The target is UPF0145 protein AFE_1321 from Acidithiobacillus ferrooxidans.

Target sequence: MIVVSSEHIYGETIVTSLGTVSGTAICSRSQAGNFLGKLRAIAGGRMSGYEKIMREARDAAIAEMIADAKKNGADAIVAFRIANGGMTVGDDDEFVEVLAYGTAVQIKKSV

Starting nanobody, numbered sequentially along the chain: EVQLVESGGGVVQPGGSLRLSCVASRIGFRLFLMAWYRQTPGNQRDWLATIDSDGDTEYADSVKGRFTVSRDNAKNTVYLQMNSLRPEDTALYYCRDIISDYWGQGTLVTVSS

This is the structural model for those sequences.
Amino acid sequence: MIVVSSEHIYGETIVTSLGTVSGTAICSRSQAGNFLGKLRAIAGGRMSGYEKIMREARDAAIAEMIADAKKNGADAIVAFRIANGGMTVGDDDEFVEVLAYGTAVQIKKSV
Amino acid sequence: EVQLVESGGGVVQPGGSLRLSCVASRIGFRLFLMAWYRQTPGNQRDWLATIDSDGDTEYADSVKGRFTVSRDNAKNTVYLQMNSLRPEDTALYYCRDIISDYWGQGTLVTVSS
């Protein structure tokens, strides 16, 4: 599926707008922290482990957005954006949220 | 919601091999950073191996060289190949989606003579 941050796709004609689609991945600090400890011992650095987890979370959010778009019969997603946020739940845990969103569209199909 | 489903467990003699599989219950739910764990009665779940979406792997020392985690992204499946099995490997084996913290119900592996 074509996913672009622009409002148009070069060389394609958008024929239908299907509305906003989104996907979210939420990872708790306690989940990541336990796993990061193992990564630091093997992969050689705290920041390397966090970067890997954040990349995996972003890809998961994008995949969920694409699944939402496919469920609605989309051919592509335009105006794609990512938003990141943090939240604290109770005294003991922080969450990292990754939100992916965009406009699901149908493009004119060739023969 | 999403449920992970492990399969491939069974009874095997010491020195034998088994291959476990892990899939998602929801069609379209993609697997990314995944891990395998095992649990014996009265104990916590022990981490065994991890595989990321690029196929990079990490292993616990207790299974390194005997177990291999792999993935087939076209089938959206993660595997655990277990070789040179020992009675100590008898456990309930779980896969886990690290990002979303989904777990399966587990598949039982019994290694006995």

All structures and binding outcomes here were predicted by modeling the two proteins together, not measured.

## Mutant 1: Gly28

Alanine in place of the binder's Gly28, in CDR1, was predicted to be very harmful. The glycine had only grazed target Ala67, and the mutant could not be placed reliably on the target. So slight a contact explains little, though the loop may need glycine's backbone freedom.

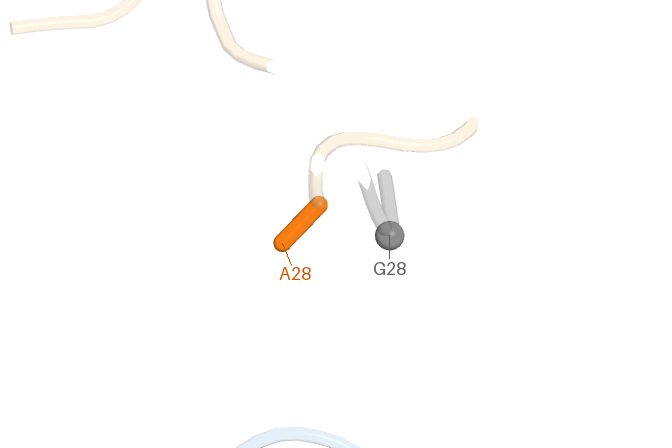
Alanine (orange) in place of Gly28 (gray), with no target residue (blue in the close-ups) near enough to draw. Here and below, any dashes link polar atoms that lie close in one sampled model; some don't hold up in repeat predictions, and the text doesn't count them.

## Mutant 2: Thr50 and Asp56

With methionine in place of Thr50 and asparagine in place of Asp56, both in CDR2, the nanobody was predicted to bind better. Threonine had rested against target Phe35, while the longer methionine also reached Lys38, Leu39 and Ile42. Position 56 traded a salt bridge with target Lys52 for packing against Ile42.

Elsewhere, binder Asp54 paired with target Lys52, binder Ile99 met target Ile53, and the hydrogen bond to target Gln31 passed from the binder's Ile98 backbone to its Asp101. Broader hydrophobic coverage may explain the gain, but neither substitution was tested alone. Both were carried forward.

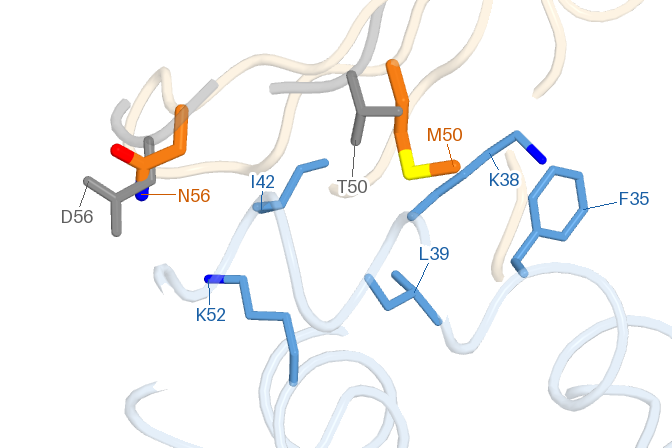
Methionine in place of Thr50 and asparagine in place of Asp56, with target Phe35, Lys38, Leu39, Ile42 and Lys52.

## Mutant 3: Asp54

Glycine in place of Asp54, in CDR2, was predicted to impair binding severely relative to the best design so far. The aspartate had formed a salt bridge with target Lys52, and no dependable complex emerged without it. Lost charge or a floppier loop could be responsible.

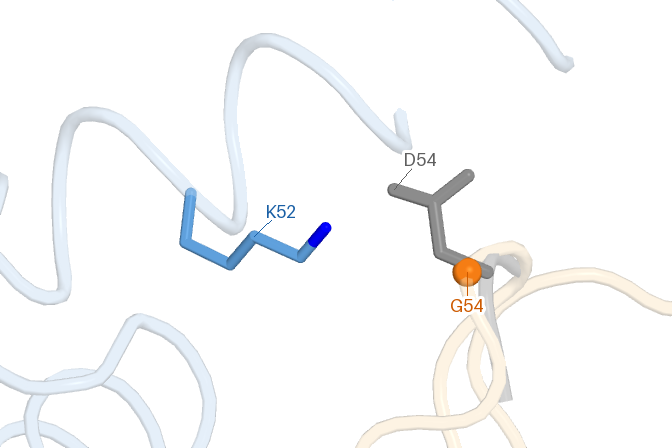
Glycine in place of Asp54, overlaid on the earlier pose beside target Lys52.

## Mutant 4: Phe32 and Arg96

Alanine in place of Phe32 in CDR1, with proline in place of Arg96 in CDR3, gave far weaker predicted binding. The ring had covered target Asp59, Ala60 and Ala63, while the arginine had brushed target Gln31 and Phe35. The mutant's placement was uncertain, and either lost packing or proline's backbone constraint might be to blame.

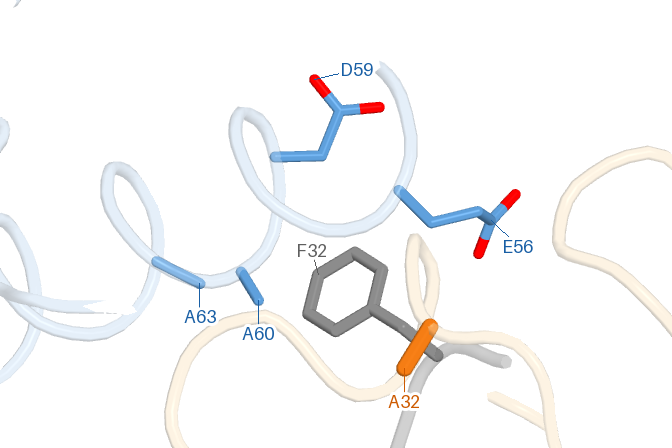
Alanine in place of Phe32, overlaid on the earlier pose near target Glu56, Asp59, Ala60 and Ala63.

## Mutant 5: Asp52

Asparagine in place of Asp52, in CDR2, was predicted to be highly harmful. The aspartate had touched target Ile42 and formed a salt bridge with Lys52, despite the like charge of target Glu56 nearby. Its neutral counterpart yielded no convincing complex, suggesting that the attraction outweighed the repulsion.

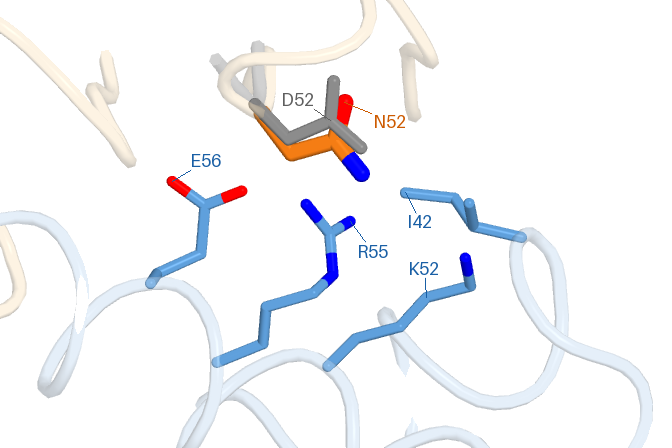
Asparagine in place of Asp52, with target Ile42, Lys52, Arg55 and Glu56.

## Mutant 6: Phe32

The mutant with tyrosine in place of Phe32 was predicted to bind much worse. Phenylalanine had lain against target Asp59, Ala60 and Ala63, and adding a hydroxyl left the binding arrangement unresolved. That helical surface may offer neither room nor a partner for the polar group.

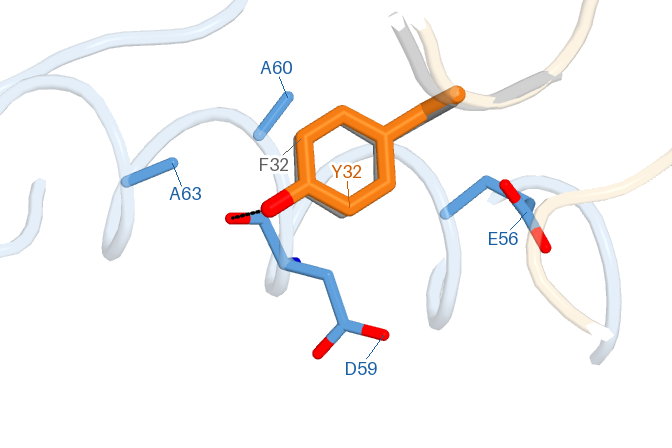
Tyrosine in place of Phe32, with target Glu56, Asp59, Ala60 and Ala63.

## Mutant 7: Asn56

Phenylalanine in place of the binder's Asn56 was predicted to impair binding. Both side chains leaned on target Ile42, but binder Met50 lost its own contact there, perhaps displaced by the ring. Binder Ile99 also left target Ile53, and binder Asp101 lost its hydrogen bond to target Gln31.

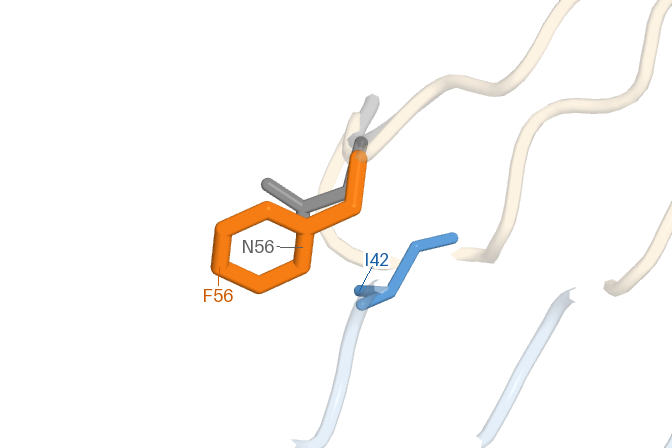
Phenylalanine in place of Asn56, beside target Ile42.

## Mutant 8: Ile51

With phenylalanine in place of Ile51, in CDR2, the nanobody was predicted to bind far more weakly. Either residue only skimmed target Ile42, and the one loss was binder Ile99's contact with target Ile53. The contacts do not account for so large a drop.

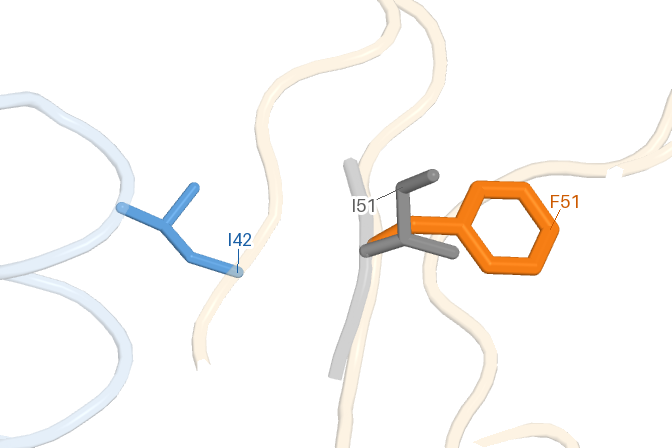
Phenylalanine in place of Ile51, near target Ile42.

## Mutant 9: Phe32

Arginine in place of Phe32 was predicted to be very harmful. The ring's packing on target Asp59, Ala60 and Ala63 gave way to a complex too uncertain to interpret. Despite the acidic residues nearby, a flexible, charged side chain probably suits the small, nonpolar alanines poorly.

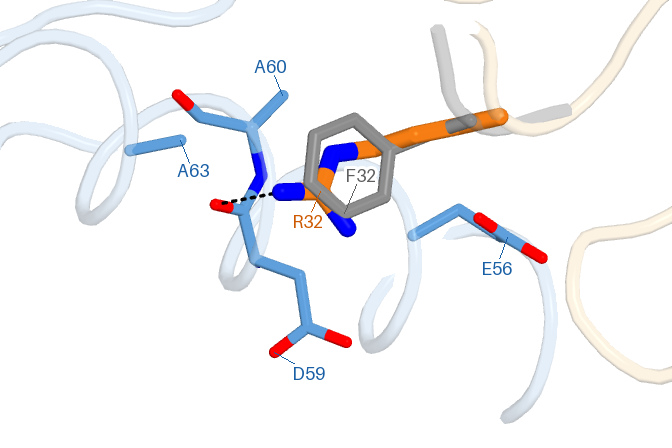
Arginine in place of Phe32, with target Glu56, Asp59, Ala60 and Ala63.

## Mutant 10: Asp52 and Ile98

Tyrosine in place of Asp52 and lysine in place of CDR3's Ile98 were together predicted to impair binding greatly. The aspartate had paired with target Lys52 and touched Ile42, while the isoleucine had lightly met target Gln31 and Ile53. No trustworthy arrangement was found. Losing the salt bridge would fit mutant 5, although the new lysine may have contributed.

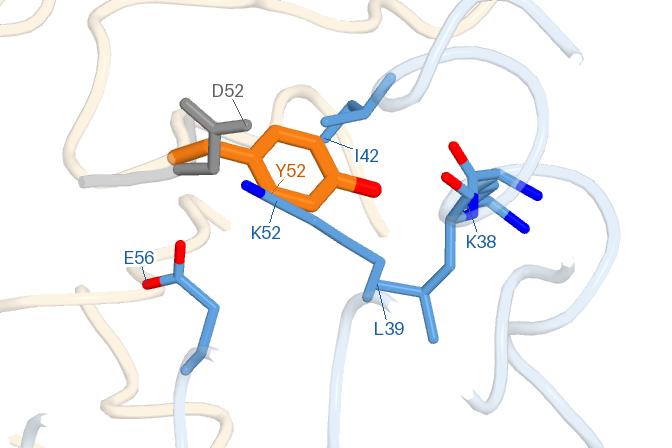
Tyrosine in place of Asp52, overlaid on the earlier pose among target Lys38, Leu39, Ile42, Lys52 and Glu56.

## Mutant 11: Arg96

Leucine in place of Arg96 was predicted to be helpful. Where arginine had hardly reached target Gln31 and Phe35, leucine settled against Phe35, plausibly because a nonpolar side chain suits that ring. Binder Leu33 also gained contact with target Ile53, and binder Ile98 recovered its backbone hydrogen bond to Gln31. This became the best design so far.

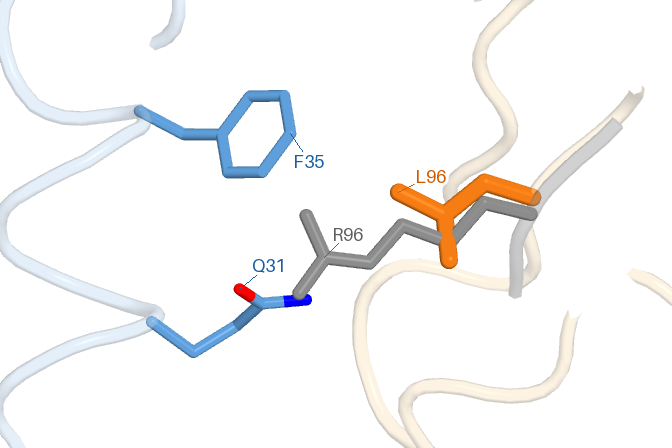
Leucine in place of Arg96, with target Gln31 and Phe35.

## Mutant 12: Ser53

Threonine in place of Ser53, in CDR2, made predicted binding much worse. It kept serine's backbone and side-chain hydrogen bonding to target Glu56 and added packing there. These contacts leave the result unexplained, though the extra methyl group might strain the loop.

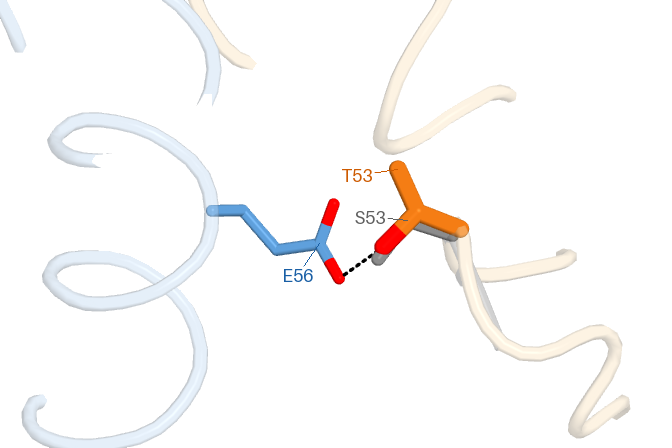
Threonine in place of Ser53, beside target Glu56.

## Mutant 13: Phe32

With threonine in place of Phe32, the design was predicted to bind more weakly. The shorter side chain still met target Ala60 but no longer Asp59 or Ala63, and binder Leu33 lost its backbone hydrogen bond to target Glu56. Threonine seemingly covered too little of the helix.

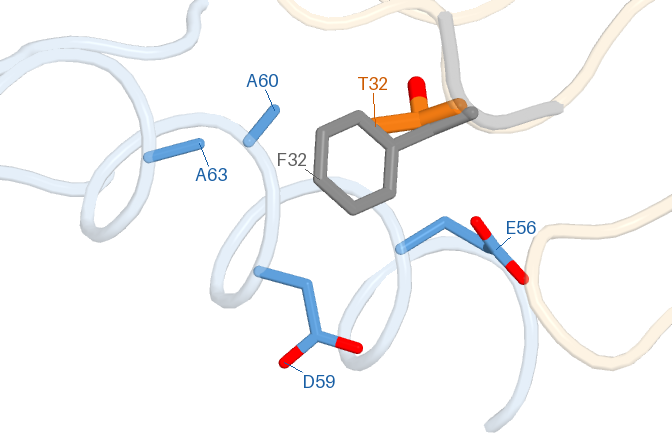
Threonine in place of Phe32, with target Glu56, Asp59, Ala60 and Ala63.

## Mutant 14: Phe32

Tryptophan in place of Phe32 was predicted to impair binding sharply. It covered target Asp59, Ala60 and Ala63 as before, and binder Ala35 gained contact with target Phe35. However, binder Arg30 came away from Ala63, and binder Asp52 from target Ile42. The larger ring may have nudged the surrounding interface out of position.

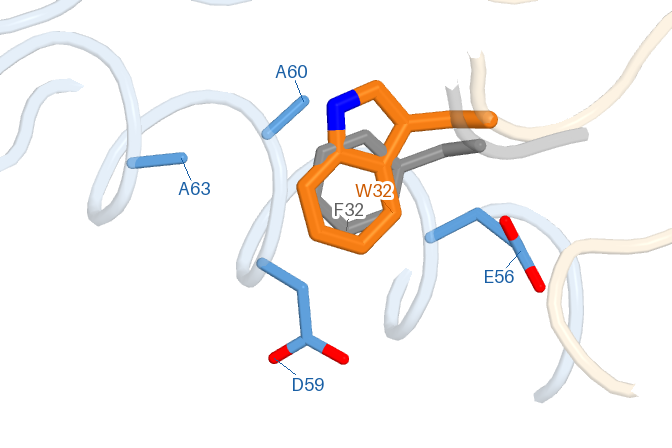
Tryptophan in place of Phe32, with target Glu56, Asp59, Ala60 and Ala63.

## Mutant 15: Glu58

The mutant with leucine in place of Glu58, in CDR2, was predicted to bind more tightly. Glutamate had sat against target Ala41 and Ile42, whereas leucine met Ala41 and Lys38. An alanine and the hydrocarbon stem of a lysine may favor a nonpolar neighbor.

Binder Asp101 gained packing on target Gln31. Meanwhile, binder Leu33 lost its backbone hydrogen bond to target Glu56, and binder Met50 and Ile99 parted from target Phe35 and Ile53, respectively. Despite those losses, this became the best design so far.

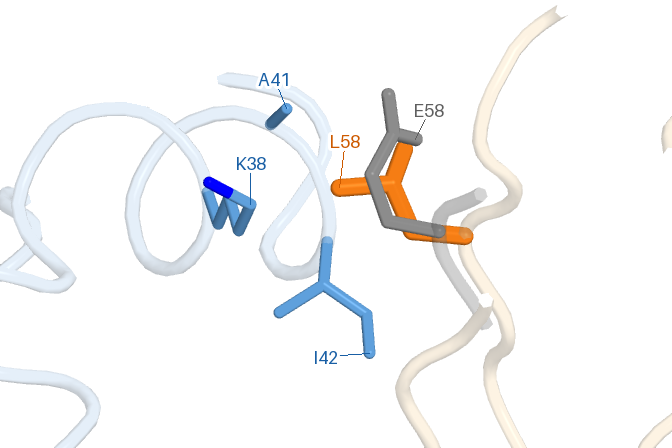
Leucine in place of Glu58, with target Lys38, Ala41 and Ile42.

## Mutant 16: Phe32 and Ile99

Leucine in place of Phe32, with methionine in place of CDR3's Ile99, was predicted to be strongly harmful. Leucine kept target Asp59 and Ala60 but exchanged Ala63 for Glu56. Methionine retained target Glu56 and Ala57 and added Cys27 and Ile53. Losing the ring may have outweighed that wider reach, but the two effects cannot be separated.

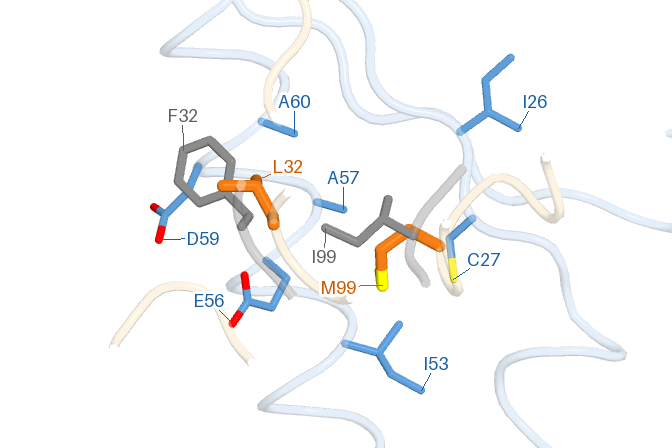
Leucine in place of Phe32 and methionine in place of Ile99, with target residues including Cys27, Ile53, Glu56 and Ala60.

## Mutant 17: Phe32 and Ile98

With leucine in place of both Phe32 and Ile98, the nanobody was predicted to bind far worse. Position 32 again lost target Ala63. Position 98 stayed against target Phe35 but lost its backbone hydrogen bond to Gln31, and binder Leu96 slipped off Phe35. The shared Leu32 is a suspect in this mutant and the previous one, but was never tested alone.

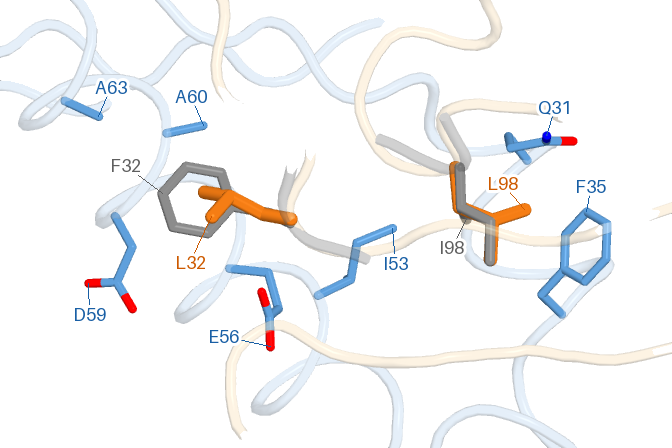
Leucine in place of Phe32 and Ile98, with target residues including Gln31, Phe35, Asp59, Ala60 and Ala63.

## Mutant 18: Met50 and Asp101

Threonine in place of Met50 and glutamate in place of CDR3's Asp101 were predicted to impair binding heavily. Threonine kept target Ile42 but lost Lys38. Glutamate still touched target Gln31, but hydrogen bonded to Ser28 instead and approached the negatively charged target Asp93. Binder Ile98 also lost its backbone bond to Gln31.

Binder Leu33, Asp54 and Leu58 gained interactions with target Glu56, Lys52 and Ile42, respectively, without making up the difference. Reduced packing, charge repulsion or both could explain the drop.

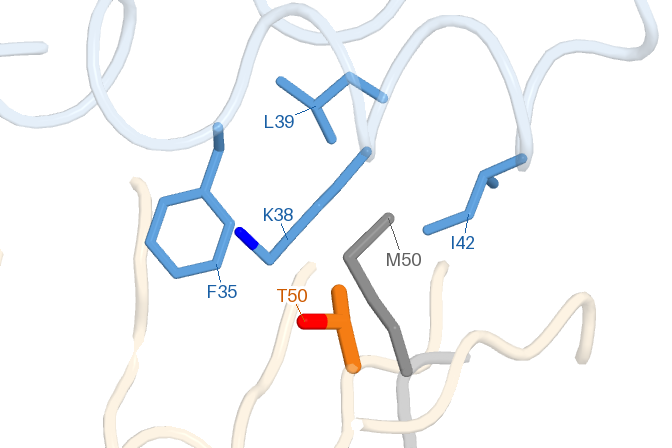
Threonine in place of Met50, with target Phe35, Lys38, Leu39 and Ile42.

## What this target wants from a binder

The best design overall was mutant 15, predicted to bind far better than the starting nanobody, with a confidently modeled interface. It carried methionine in place of Thr50, asparagine in place of Asp56, and leucine in place of both Glu58 and Arg96.

Final sequence: EVQLVESGGGVVQPGGSLRLSCVASRIGFRLFLMAWYRQTPGNQRDWLAMIDSDGNTLYADSVKGRFTVSRDNAKNTVYLQMNSLRPEDTALYYCLDIISDYWGQGTLVTVSS

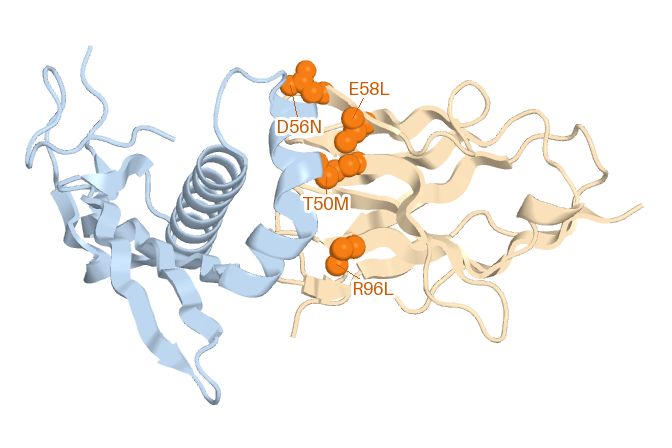
The final complex, with the target pale blue, the binder pale orange and the substituted side chains as orange spheres.

The predictions favored medium-sized nonpolar side chains facing the target's Phe35, Lys38, Ala41 and Ile42: leucine at binder positions 58 and 96, and methionine at 50, introduced together with asparagine at 56. Against target Asp59, Ala60 and Ala63, they preferred phenylalanine at binder position 32 to every replacement tried, including the other aromatics.

Among polar contacts, they favored the negative charge of binder Asp52 beside target Lys52 and the small binder Ser53 beside target Glu56. Binder Ile98 and Asp101 held target Gln31, and binder Ile99 lay against target Glu56 and Ala57, although these three were only changed alongside other substitutions.

The predictions argued against replacing binder Gly28 with alanine or Asp54 with glycine, and against adding bulk at binder positions 51, 53 or 56. Overall, they favored closer nonpolar packing around target Phe35 and Lys38, with the binder's Phe32, Asp52 and Ser53 left intact.